Q: Which residue stands out at this site?

A: An isoleucine on a target loop, which offers a hydrophobic side chain beside a helix bearing both nonpolar and polar groups. The target is a putative 3-methyladenine DNA glycosylase from Bacteroidota, and the binder is a nanobody, numbered sequentially along its chain. Every structure and binding effect here is computed, not measured.

Q: The target sequence is: MLSNDFFEREAPVVAKELIGKVVRRKYGNLWLAAAIVETEAYGSDKGNHAWLGRTAERESMWSPAGTIYMYMSQGGDSFNISVTGGGHVVLIKGGRPWIDKTSSIESLDAMQKLNPGAKGPRPAHKLLAGQALFARALDLKVSAWDGKQFDAEQFFIEDAGYRPKSIIRCRRLGLPKHRAPDLMLRYVDAAHLRSATQNPLGKKAWIAGKDYQRLSWEDLP

The starting nanobody is: QVQLVESGGGVVQAGGSLRLSCAASGSGFEIEVMAWYRQAPGNVRRLVAAIFAGSGATNYEDSVRGRFTISRDNAENTVSLQMNSLKPEDTAIYYCNVRAWDFRLRRFVQSWGQGTQVTVSS

Co-folded model of the target and the binder:
Amino acid sequence: MLSNDFFEREAPVVAKELIGKVVRRKYGNLWLAAAIVETEAYGSDKGNHAWLGRTAERESMWSPAGTIYMYMSQGGDSFNISVTGGGHVVLIKGGRPWIDKTSSIESLDAMQKLNPGAKGPRPAHKLLAGQALFARALDLKVSAWDGKQFDAEQFFIEDAGYRPKSIIRCRRLGLPKHRAPDLMLRYVDAAHLRSATQNPLGKKAWIAGKDYQRLSWEDLP
Amino acid sequence: QVQLVESGGGVVQAGGSLRLSCAASGSGFEIEVMAWYRQAPGNVRRLVAAIFAGSGATNYEDSVRGRFTISRDNAENTVSLQMNSLKPEDTAIYYCNVRAWDFRLRRFVQSWGQGTQVTVSS
Repeated sequence: MLSNDFFEREAPVVAKELIGKVVRRKYGNLWLAAAIVETEAYGSDKGNHAWLGRTAERESMWSPAGTIYMYMSQGGDSFNISVTGGGHVVLIKGGRPWIDKTSSIESLDAMQKLNPGAKGPRPAHKLLAGQALFARALDLKVSAWDGKQFDAEQFFIEDAGYRPKSIIRCRRLGLPKHRAPDLMLRYVDAAHLRSATQNPLGKKAWIAGKDYQRLSWEDLP
Repeated sequence: QVQLVESGGGVVQAGGSLRLSCAASGSGFEIEVMAWYRQAPGNVRRLVAAIFAGSGATNYEDSVRGRFTISRDNAENTVSLQMNSLKPEDTAIYYCNVRAWDFRLRRFVQSWGQGTQVTVSS
């Protein structure tokens, strides 16, 4: 599982490097699993709830880096992780099912039963495509995990050997005009855009370099 | 309702290559995942590689990553496993597996092939 040193870095760094990492969640005798497709970084800017002040319900945001921060919104529970900076977090906004020797087809079946669509099971590429969908498909609850540490026996994130070839960096979603809506602090795996909350390349009017940036792992030093 | 026909197994020396193929036929279903499993003597059946039909996303067992490649022909509902740099520990019966949405039953159903033997001699 990822060490606390991974999370003891600034929100944009952690948000980018979480892309392609695998979340594992123990569910009965199964390990539910998803690869992270979409993250948002919340630092010292006005888009971060920390700007509104430290409250009891947000206390986990100021816990040591690597602390789980969860809250319930109108759409359901949301999964965040504390990082360096006091009140700084990374929000997990979307993922895709992950199958390997640890997380089998039975785990995919369980996730689809945990997060059904209105008319039947959600297709695999939409199953975790949104922050509430991500939490629901992995059976993540505020009451169970807010303020807790990752646990190798129950709930953790790991590098399972997948590395995205490129990442789209774009604006965070759902922020009003007065809360820094233009900061480029949303990261999406370019190979799995249909599993993001909103496809960052789905608008034909969007211009490379203005509305989004493509970051490549081929930019080696 | 899904019928699976596997081919391509056999005997090969260590360091050699084989290509397994599995064709899915029938009607009334939509494939979600196609996979290869293997079972060595005295062991349980274990996942080797999987591919999602919709996205093309792939997953591999750690011991085969970089040596094996799973691929799918969407038009023919055929999944293949290219196995390179074979080792004696890859010796097993290899099974094709398909997870598909059955429109009549309105649930996911898994189907298995009969298995094909792969033997890697040292």

In the opening round, does F52L/Q110K bind less or more avidly?

A: Far less avidly, the prediction says. The binder's F52, in CDR2, rests against target P97, I99, L108 and A124, while its Q110, in CDR3, touches target I105 and hydrogen-bonds to E106. The variant has no reliable pose, and either mutation could be responsible.

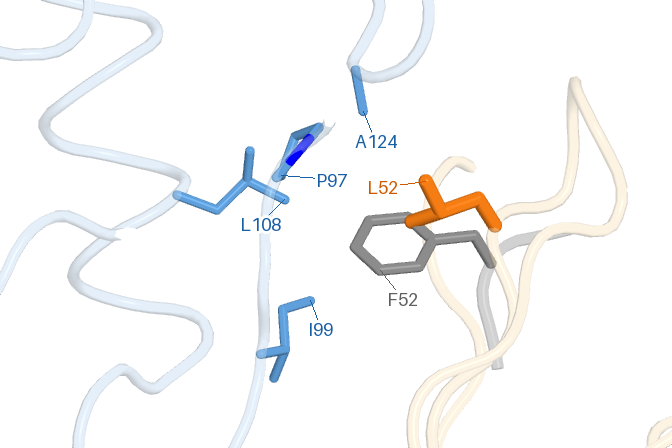
F52L near target P97, I99, L108 and A124, with the old side chain gray, the new one orange and target residues blue. These views use one predicted model apiece and draw its polar contacts as dashes; the description keeps to bonds found in a majority of the models.

Q: If the binder carried R99S, would binding get stronger?

A: No, it is predicted to weaken sharply. This CDR3 arginine lies along target I105, L108 and D109, forming a salt bridge with D109 and a hydrogen bond with Q112. Serine is probably too short to cover that helix, and no dependable complex emerges.

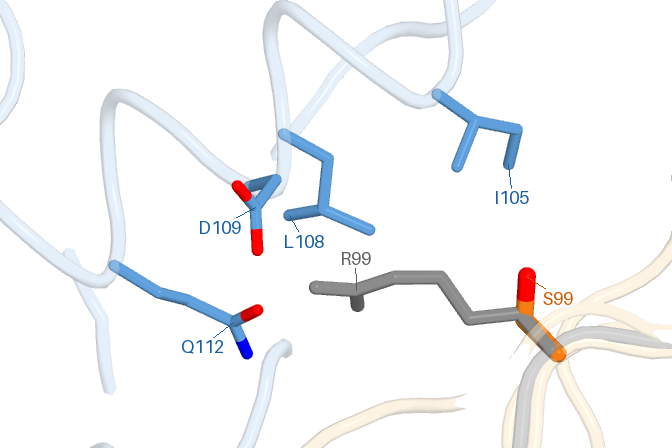
R99S, overlaid on the earlier pose, with target I105, L108, D109 and Q112.

Q: True or false: A57L strengthens binding.

A: False; predicted binding gets much weaker. The binder's A57, in CDR2, only grazes target R96 and H192. Leucine may not fit there, though with its pose uncertain, that is an inference.

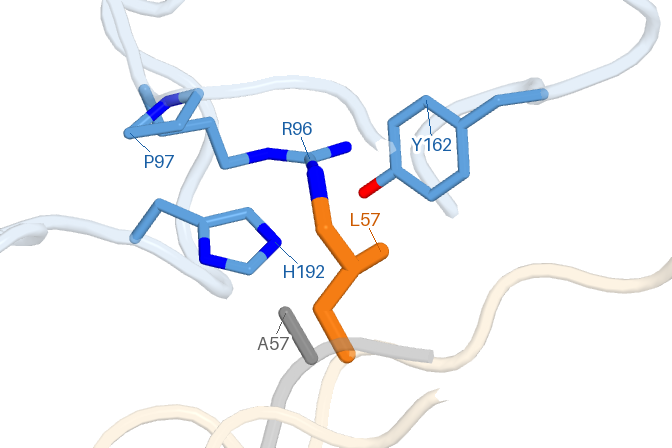
A57L with target R96, P97, Y162 and H192.

Q: Does F52Y show enhanced affinity over the running best?

A: No, modelled affinity is greatly diminished, with no trustworthy pose. Tyrosine adds only a hydroxyl, which presumably crowds the nonpolar patch of target P97, I99, L108 and A124, or lacks a partner there.

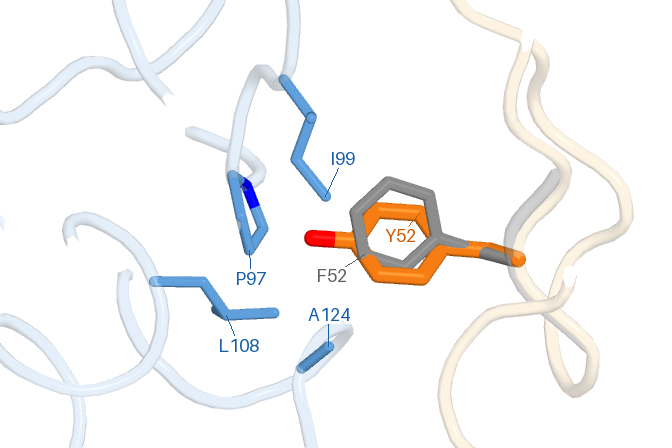
F52Y, overlaid on the earlier pose, with target P97, I99, L108 and A124.

Q: Does N59Y make the binder stick better?

A: No, it makes predicted binding worse. This CDR2 position moves from touching target W98 and I99 to touching I99 and D100. The binder's framework L47 loses those same two partners, and its R65 loses a hydrogen bond to the target's A160 backbone. The ring may displace its neighbours.

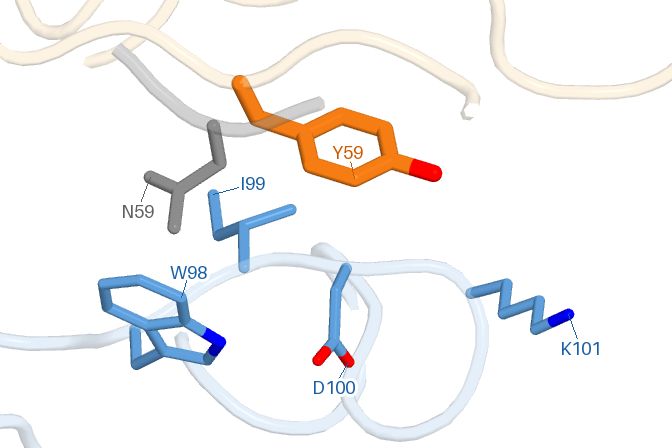
N59Y with target W98, I99, D100 and K101.

Q: Does G54A/R99H bind less or more avidly?

A: More avidly in the model, so it becomes the running best. Histidine keeps arginine's contacts with target I105, L108, D109 and Q112, apart from the salt bridge, which thus seems dispensable. In CDR2, alanine brushes target H125 and R194, where glycine had no steady contact. The binder's E32 also gains target P123, while its R65 loses the backbone bond. Neither mutation can take the credit alone.

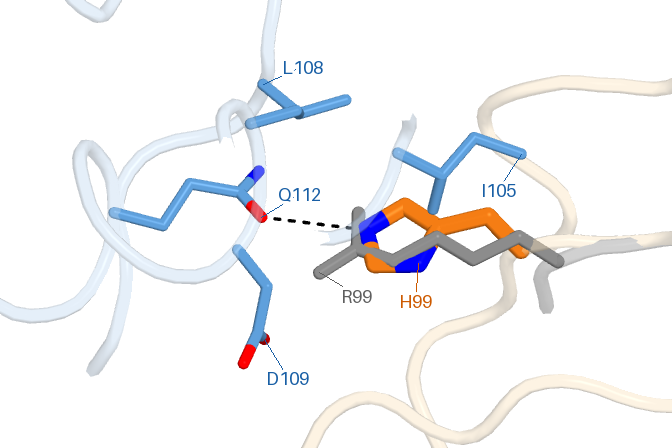
R99H with target I105, L108, D109 and Q112.

Q: With V33Y added, would binding get stronger?

A: No, it is expected to weaken greatly. The binder's V33, in CDR1, nestles against target I99 and I105. Tyrosine is likely too large for that spot, and the variant finds no convincing placement.

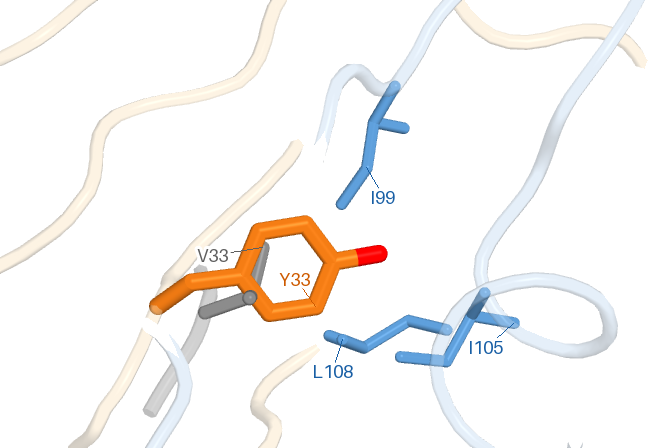
V33Y with target I99, I105 and L108.

Q: True or false: H99F strengthens binding.

A: True, predicted binding improves, and F99 joins the running best. Phenylalanine still covers target I105, L108 and D109 but gives up the hydrogen bond to Q112, suggesting that nonpolar bulk matters more here than polar bonding. Elsewhere, the binder's R106 gains a hydrogen bond to the target's K119 backbone, and its E32 stops packing against target A124.

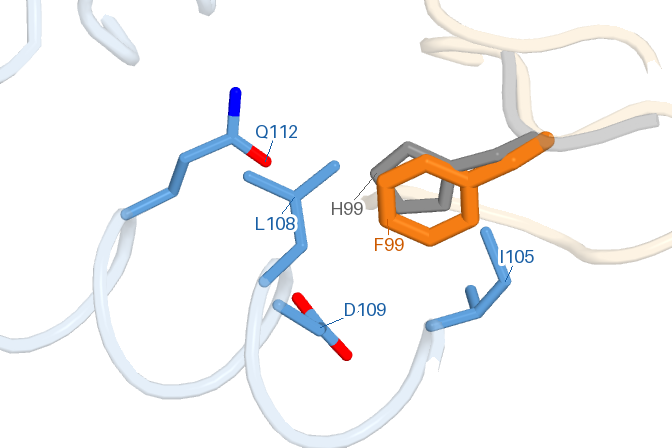
H99F with target I105, L108, D109 and Q112.

Q: Does E32Q show enhanced affinity?

A: No, computed affinity is greatly diminished. In the running best, this CDR1 glutamate hydrogen-bonds to target Q112 and the A124 backbone. Glutamine could in principle do the same, so the contacts don't explain why the pose becomes unreliable.

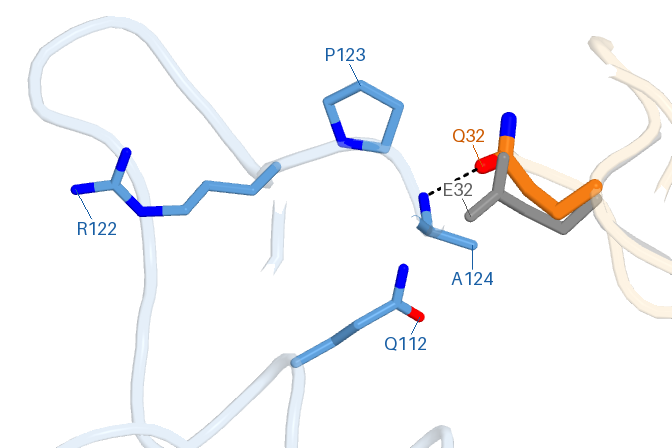
E32Q with target Q112, R122, P123 and A124.

Q: Does S55L make the binder stick better?

A: No, predicted binding worsens. The CDR2 serine just skims target H125, whereas leucine presses against H125 and R96. However, the binder's A54 loses H125, and its R106 loses the backbone bond. A greasy side chain may suit these polar surroundings poorly.

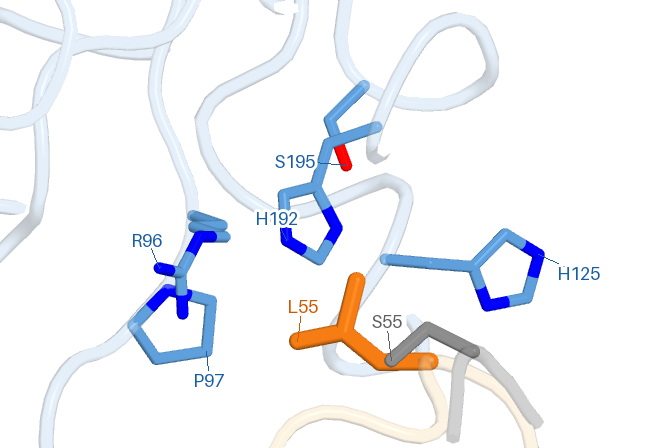
S55L with target R96, P97, H125, H192 and S195.

Q: Does S55E bind less or more avidly?

A: About equally, by prediction, so the running best stands. Glutamate reaches target H125 and R194 and forms a salt bridge with the latter, while the binder's R106 again loses its bond. The new ion pair brings no net gain, perhaps because holding a long, charged side chain in place has a cost.

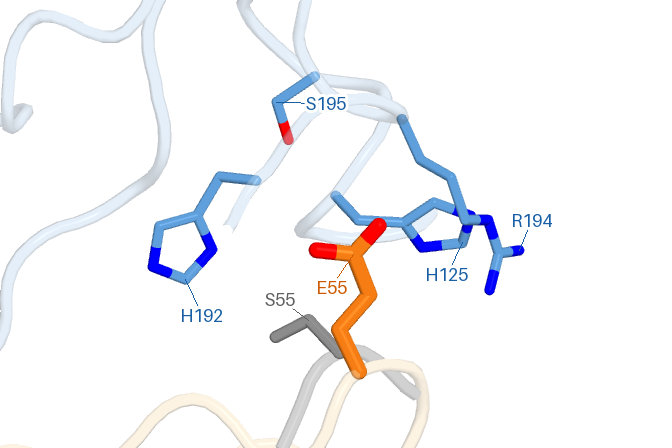
S55E with target H125, H192, R194 and S195.

Q: If the binder carried V33P/F99A, would binding get stronger?

A: No, the model has it weakening drastically, without a credible pose. Proline may distort CDR1 beside target I99 and I105, and alanine removes the ring covering target I105, L108 and D109. Their effects can't be separated, though the result echoes R99S.

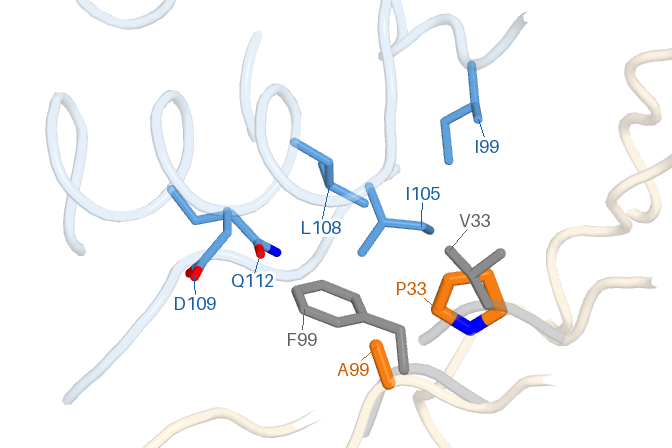
V33P/F99A, overlaid on the earlier pose, with target I99, I105, L108, D109 and Q112.

Q: True or false: N59L/R106Y strengthens binding.

A: False; predicted binding gets far weaker, and the pose is unresolved. In the running best, N59 touches target W98 and I99 and hydrogen-bonds to the I99 backbone, while R106, in CDR3, bonds to the target's K119 backbone. Both bonds are at risk, but neither mutation can be singled out.

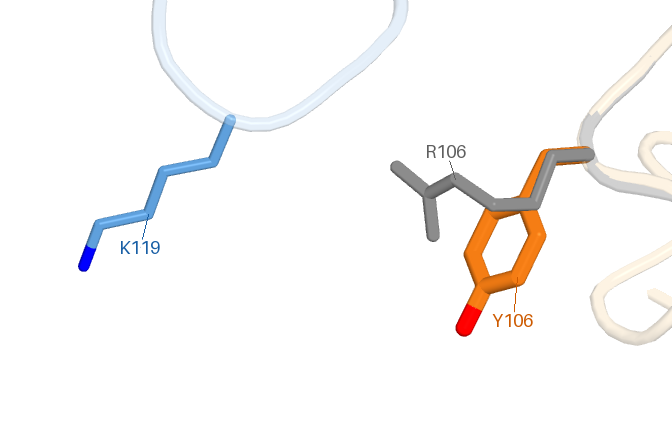
R106Y, overlaid on the earlier pose, with target K119.

Q: Does S55D show enhanced affinity?

A: Yes, predicted affinity is enhanced, making this the running best. Aspartate sits more firmly against target H125 than serine does, without glutamate's salt bridge. The binder's E32 regains packing on target A124, and its F52 on L108, while its E32, N59 and R106 lose hydrogen bonds to the target backbone. A short acid may suit this basic neighbourhood, but the contacts explain the gain only partly.

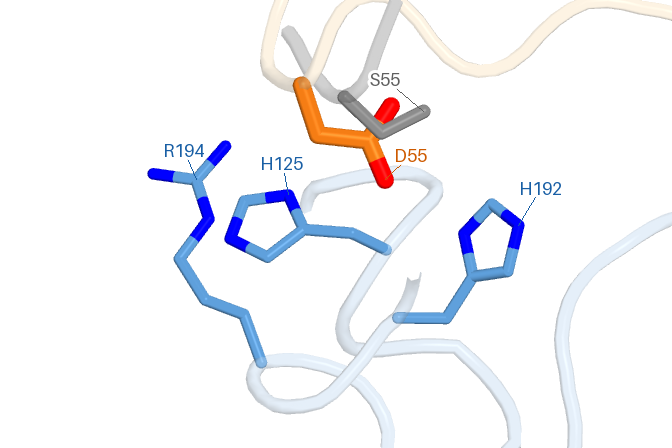
S55D with target H125, H192 and R194.

Q: Does E32Q/N59A make the binder stick better?

A: Yes, it improves predicted binding, and both mutations are kept. Glutamine retains target Q112 and A124 and adds a hydrogen bond to the R122 backbone. Alanine gives up target W98 and only brushes I99. The binder's L47, F52 and D55 lose contact with target I99, L108 and H125, respectively. Since E32Q fared badly before, its effect appears to depend on N59A, S55D or both.

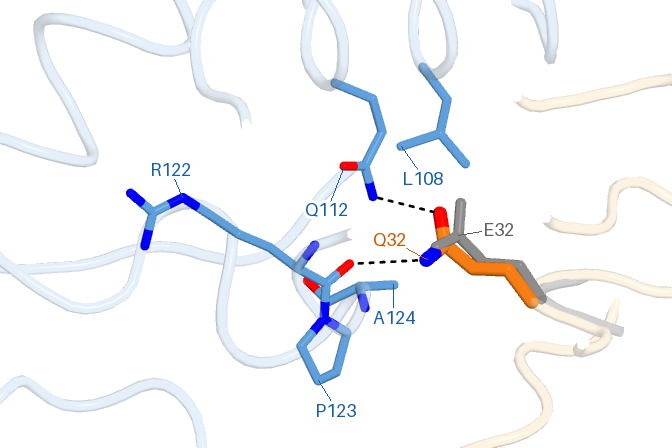
E32Q with target L108, Q112, R122, P123 and A124.

Q: Which design is best overall?

A: That one, carrying E32Q/G54A/S55D/N59A/R99F. It is predicted to bind far better than the start, with a confidently modelled interface.

Its sequence is: QVQLVESGGGVVQAGGSLRLSCAASGSGFEIQVMAWYRQAPGNVRRLVAAIFAADGATAYEDSVRGRFTISRDNAENTVSLQMNSLKPEDTAIYYCNVFAWDFRLRRFVQSWGQGTQVTVSS

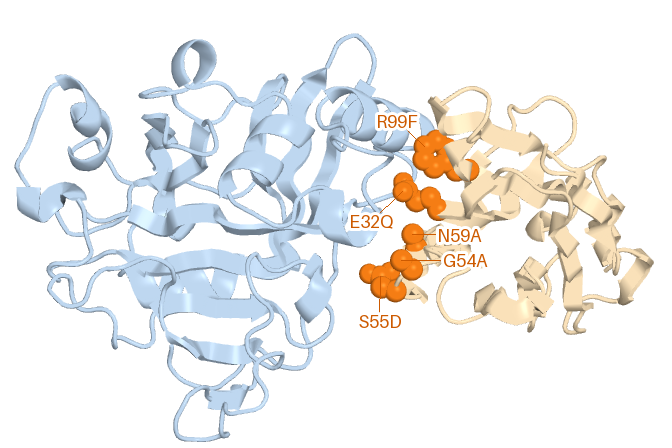
The final complex, with the target pale blue, the binder pale orange and side chains that differ from the start as orange spheres.

Q: What does this target want from a binder?

A: The predictions favor a fitted hydrophobic core: binder V33 against target I99 and I105, F52 against P97, I99 and A124, and F99 across I105, L108 and D109. Around it, binder Q32 hydrogen-bonds to target Q112 and the R122 backbone, and binder A54 meets H125 and R194. The binder's L47 on target D100, W101 and F108 on P121, and Q110 on E106 also persist, though none is tested alone.

At binder position 55 the predictions favor a short acid, and at 59 they accept alanine alongside Q32. They disfavor a small side chain at 99, tyrosine at 33, 52 or 59, and leucine at 55 or 57. An added salt bridge need not help, and a mutation's predicted effect can depend on the others it accompanies.